Engineer: Which surface of the target does this nanobody cover?

Analyst: On this GIY-YIG domain-containing protein from Desulfovibrionaceae, it covers a patch of short helical stretches, neighbouring loops and one strand residue. The structures and the effects on binding are all computed, not measured.

Engineer: The target sequence is: MSITIAGYPAEGPYTSTDDLEDRSGVYTILTRKDATEKWTVLDVGESKGLKSRVETHDRAGCWSRHSRGILGCAPHYTPNKQQAGRKEIEQAIRAKYNPACGER

The starting nanobody, numbered sequentially rather than by an antibody scheme, is: QVQLQESGGGLVQSGGSLRLSCAASRNISRPLVVGWYRQAPGNQRELVASILSSGSTEYVDSVKGRFTISRDIAENTVYLQMNSLNPEDTAVYYCKGLFLDSGDLVVYWGKGTQVTVSS

Predicted structure:
């Protein structure tokens, strides 16, 4: 399954971290009440090891507080980008959605 | 359905102590975060304290120094030790957490336990 987030192709959103790969990328955290509702962007970040980052994330408290019932993760993998390139993508997503979690 | 189960609520005099417990109806491996929330009549539910899987904790200012959130990994149970209680602490207390349940990111919550602090 694929979606587009701020013009970037992403997978999911996945509700299981078993569907995430521990690769370089930008992850978007999303929430909705149920399958009939559109996803709302809660958070975005970048990591060299995306799955590991999501599974141990220090902002999980914010995700739990702002969850509408269902949480999902949409990875955009970046096999050839360094942190600066991933941060550019992260910032573009933050600028478009102004998510409730994470600092600007 | 997995349900978080709160216990330890009740009636206590001002200045007293209570210890709340939160456990899942079945053994779930590890939470990413578990939090205690409270709701007094006429108010919105507010975060009281939370504990991340790392052990890092957060408290609302009004309970700092009086309440302690902790986790017993072996019992898979989260506790809220509430000391120096005052009538403003009266509320229904809810346990809510974000878990990896067989890989799924799932929020579980309880039905709440009443805490009443008399003057």

Binder D104, in CDR3, grazes target T15 and S16. Does D104L strengthen the hold?

Analyst: No, predicted binding weakens relative to the start, our parent sequence until a candidate beats it. No reliable pose emerges, and such faint original contacts don't explain the loss.

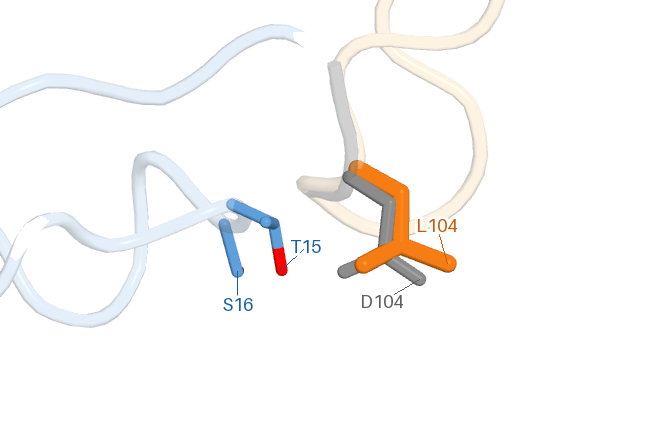
D104L near target T15 and S16, with the old side chain gray, the new one orange and target residues blue. These views use one predicted model apiece and draw its polar contacts as dashes; the text follows the consensus of the predictions, so the two can differ.

Engineer: Binder L52, in CDR2, rests against target D58. Verdict on L52N?

Analyst: Detrimental, by prediction, and the binder's placement becomes uncertain. Polar asparagine probably cannot replace leucine's nonpolar packing.

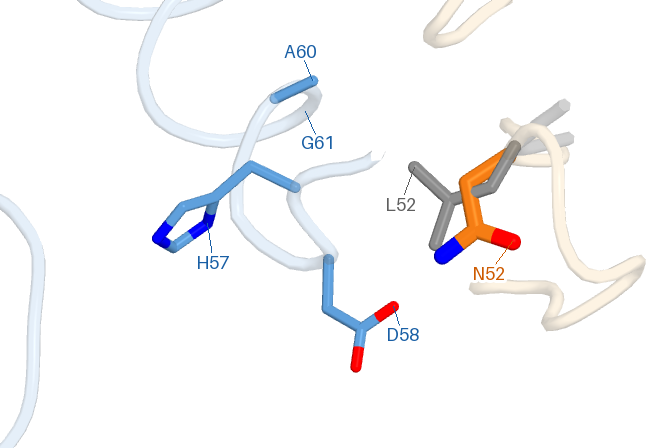
L52N with target H57, D58, A60 and G61.

Engineer: Binder L100, in CDR3, lies against target T17 and E55. Is L100D better, worse or tied?

Analyst: Worse in the prediction, with no dependable pose. Losing leucine's nonpolar fit is the likely cost, and an acid beside target E55 may add to it.

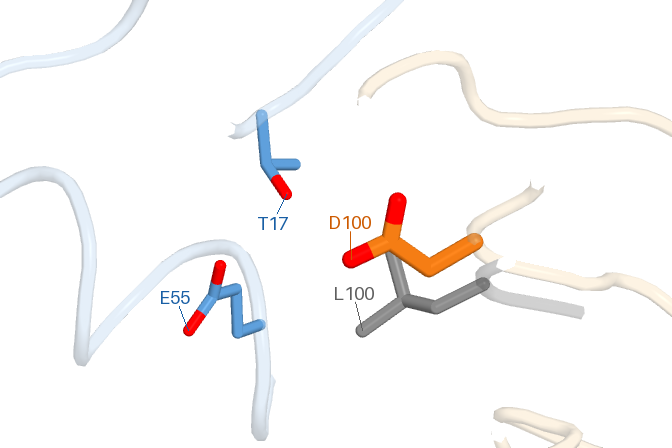
L100D laid onto the parent's pose, with target T17 and E55.

Engineer: Binder L105, also in CDR3, leans on target T17 and shares a backbone hydrogen bond with T15. Does the pair L100D/L105S make a better or a worse binder?

Analyst: A worse one, as modelled, again without a settled pose. Serine offers less packing surface, but L100D already loses alone, so the effect of L105S is unclear.

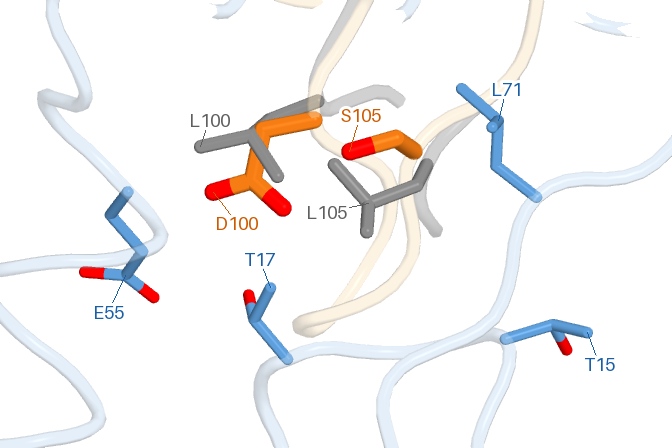
L100D/L105S laid onto the parent's pose, with target T15, T17, E55 and L71.

Engineer: True or false: L100F, at that same contact with target T17 and E55, strengthens binding.

Analyst: False; computed binding drops and the pose is unresolved. Phenylalanine is hydrophobic too, so leucine's size and shape probably matter.

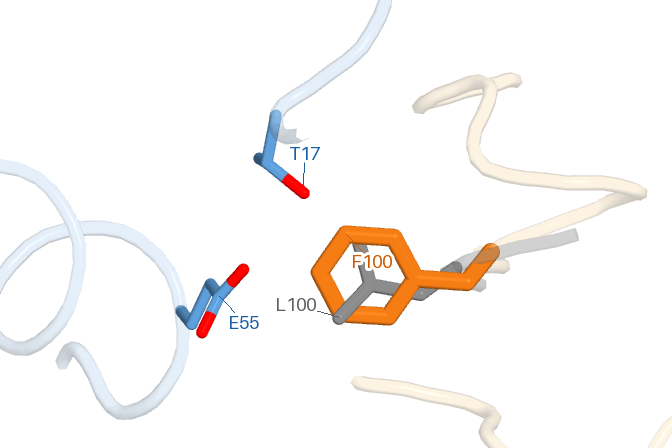
L100F with target T17 and E55.

Engineer: Back to binder D104, which brushes target T15 and S16. Does D104G tighten the hold?

Analyst: No, it is predicted to loosen, with no trustworthy placement. Since leucine and glycine both lose, aspartate may help shape the loop, though the contacts don't show that.

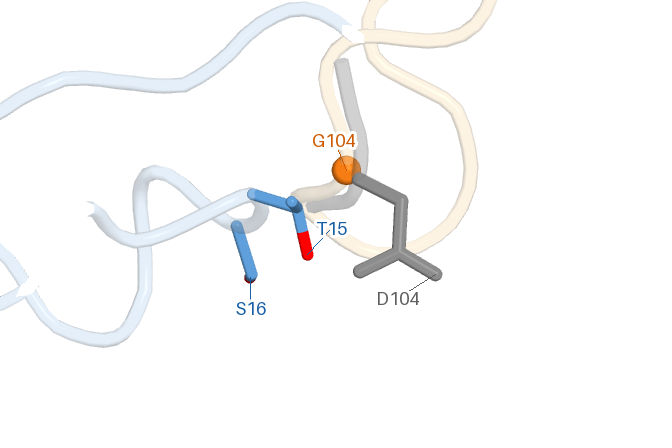
D104G near target T15 and S16.

Engineer: What is the verdict on L100H, replacing the binder leucine against target T17 and E55?

Analyst: Predicted to be detrimental, and no clear pose forms. Histidine's flat, polar ring is presumably a poor substitute for a branched aliphatic chain.

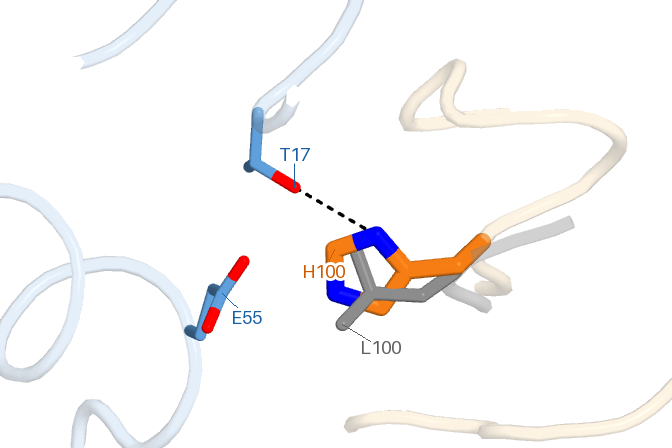
L100H with target T17 and E55.

Engineer: Binder S102, in CDR3, only skims target D18. Better, worse or tie for S102R?

Analyst: Better, as computed, so this candidate becomes the parent sequence. Arginine still only skims D18. Attraction between their opposite charges is plausible, but no salt bridge appears.

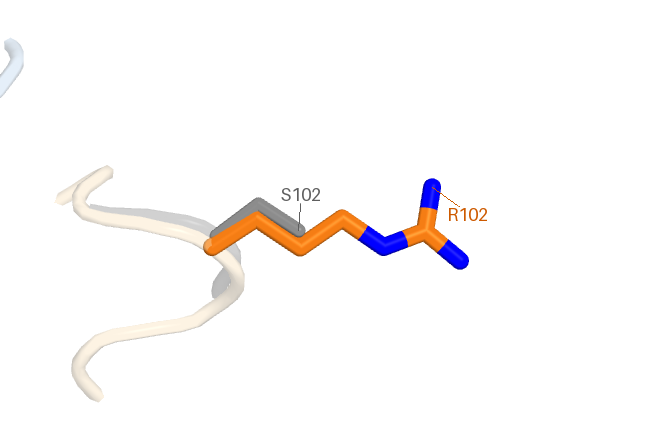
S102R, with no target residue close enough to be drawn.

Engineer: In CDR3, binder L98 sits against target A60, W63 and L71, while binder G103 hydrogen-bonds through its backbone to target S16 and T17. Is the binder better or worse with L98I/G103L?

Analyst: Worse than the S102R parent, by prediction, and it lacks a convincing pose. Isoleucine branches closer to the backbone, and leucine may disturb a turn that glycine allows. Either swap could be responsible.

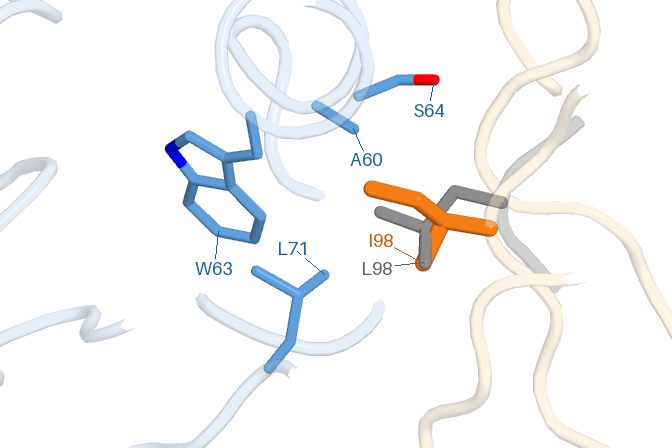
The L98I swap of this pair, with target A60, W63, S64 and L71.

Engineer: Binder V107, in CDR3, lightly touches target S64, S67 and L71. True or false: V107I strengthens binding.

Analyst: True, predicted binding improves greatly, and V107I joins S102R in the parent sequence. Isoleucine makes the same light contacts. Its extra carbon may fill space near target L71, though the contacts hardly account for so large a gain.

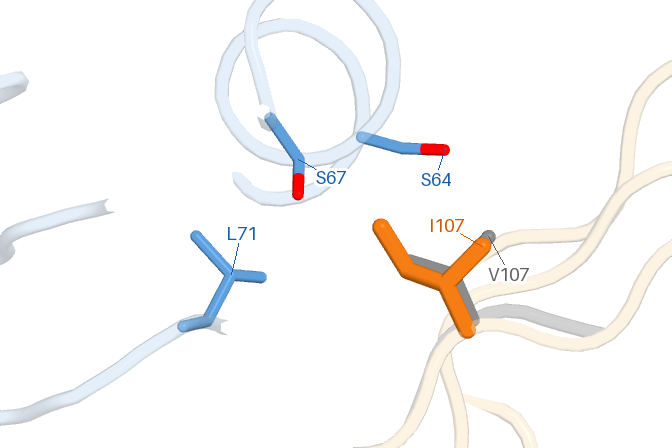
V107I with target S64, S67 and L71.

Engineer: Binder L32, in CDR1, packs against target A60, and binder L100 against target T17 and E55. Does L32I/L100E strengthen the hold?

Analyst: No, modelled binding is far weaker, with no credible pose. Glutamate puts a charge in leucine's place near target E55, a likely cost, but L32I could also contribute.

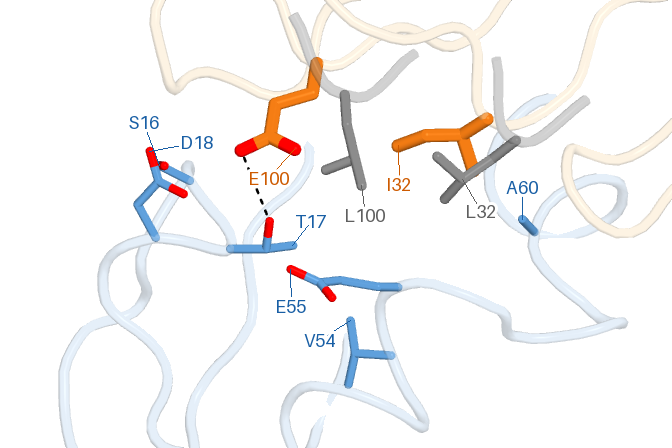
L32I/L100E with target S16, T17, D18, V54, E55 and A60.

Engineer: And the verdict on L100Q alone, at that contact with target T17 and E55?

Analyst: Strongly detrimental in the prediction, leaving the pose undetermined. Glutamine is uncharged, so repulsion cannot be the whole story here. Loss of leucine's particular nonpolar fit is the simplest common explanation.

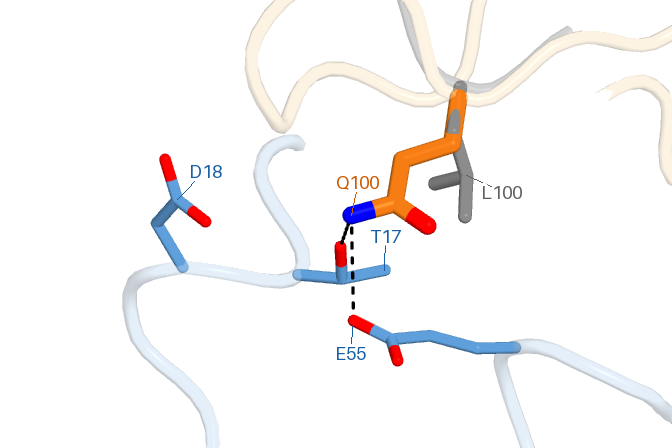
L100Q with target T17, D18 and E55.

Engineer: Binder I28 in CDR1 and V106 in CDR3 make no lasting contact with the target. Is I28N/V106A better, worse or tied?

Analyst: Better, as modelled, and both swaps enter the parent sequence. Neither new residue makes a lasting contact, but binder L52 now also meets target A60. The loops may settle differently, and neither swap can be credited alone.

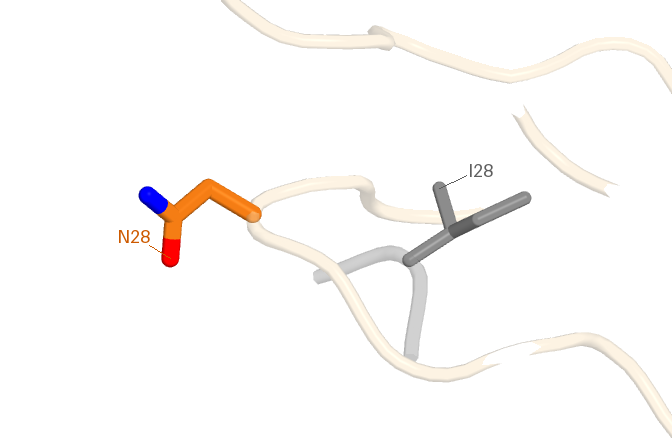
I28N from this pair, with the old binder laid onto the new pose and no target residue close enough to be drawn.

Engineer: With binder L52 now against target D58 and A60, does L52R give a better or a worse binder?

Analyst: A much worse one, by prediction. Arginine keeps the packing against D58 but forms no salt bridge, and it loses A60. As with asparagine, the site seems to prefer nonpolar packing, despite the nearby acid.

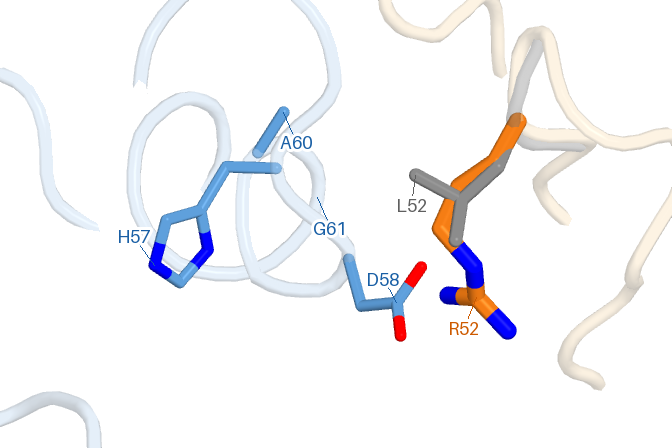
L52R with target H57, D58, A60 and G61.

Engineer: In the current parent, binder I107 packs against target L71. True or false: the reversal I107V strengthens binding.

Analyst: False; predicted binding weakens. Valine only brushes target S67 and L71, and binder L52 loses its contact with target A60. This supports the idea that isoleucine's extra reach helps seat the binder.

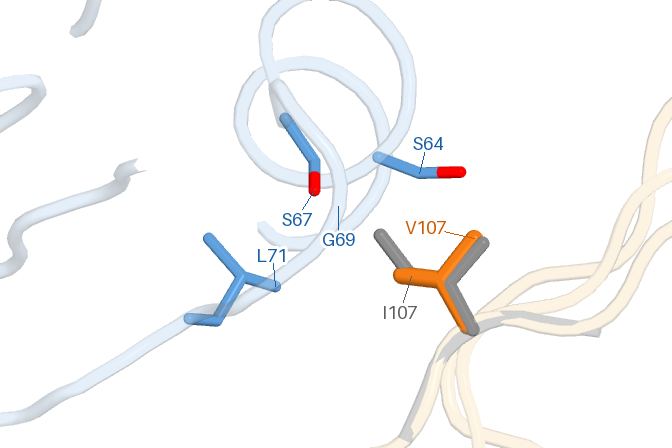
I107V with target S64, S67, G69 and L71.

Engineer: Binder L98 still lies against target A60, W63 and L71. Does L98M strengthen the hold?

Analyst: No, computed binding falls sharply. Methionine keeps those neighbours and adds target S64, so the contacts alone don't explain it. Its flexible, unbranched chain may fit less snugly than leucine.

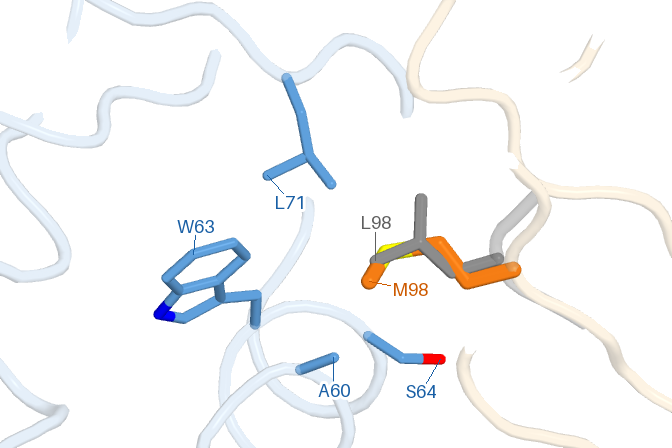
L98M with target A60, W63, S64 and L71.

Engineer: Which design comes out best overall?

Analyst: The one carrying I28N/S102R/V106A/V107I. It is predicted to bind far better than the start, with moderate confidence in the modelled interface.

Its sequence is: QVQLQESGGGLVQSGGSLRLSCAASRNNSRPLVVGWYRQAPGNQRELVASILSSGSTEYVDSVKGRFTISRDIAENTVYLQMNSLNPEDTAVYYCKGLFLDRGDLAIYWGKGTQVTVSS

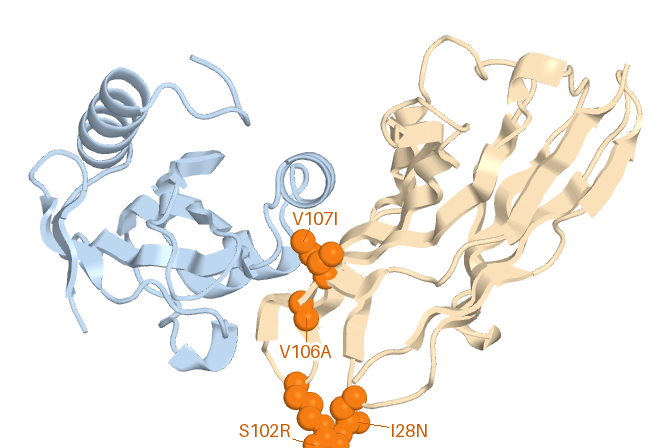
The final complex, with the target pale blue, the binder pale orange and side chains that differ from the start as orange spheres.

Engineer: So what does this target want from a binder?

Analyst: The predictions favor aliphatic side chains of the right shape: binder L98 against target A60, W63 and L71, binder L100 against T17 and E55, binder L52 against D58 and A60, and isoleucine rather than valine at 107 against L71. Binder L32 and V33 add packing around target A60.

The modelled interface also keeps backbone hydrogen bonds from binder G103 and L105 to target T15 through T17, a hydrogen bond from binder K96 to the backbone of target S64, and a salt bridge from binder E58 to target R65, which binder L47 also touches. None of these positions is tested alone.

At the binder's edges, the predictions favor R102, the retained D104, and N28 with A106 as a pair. They argue against polar or charged replacements at 52 and 100, even beside the target's acids, and against rings at 100 or methionine at 98.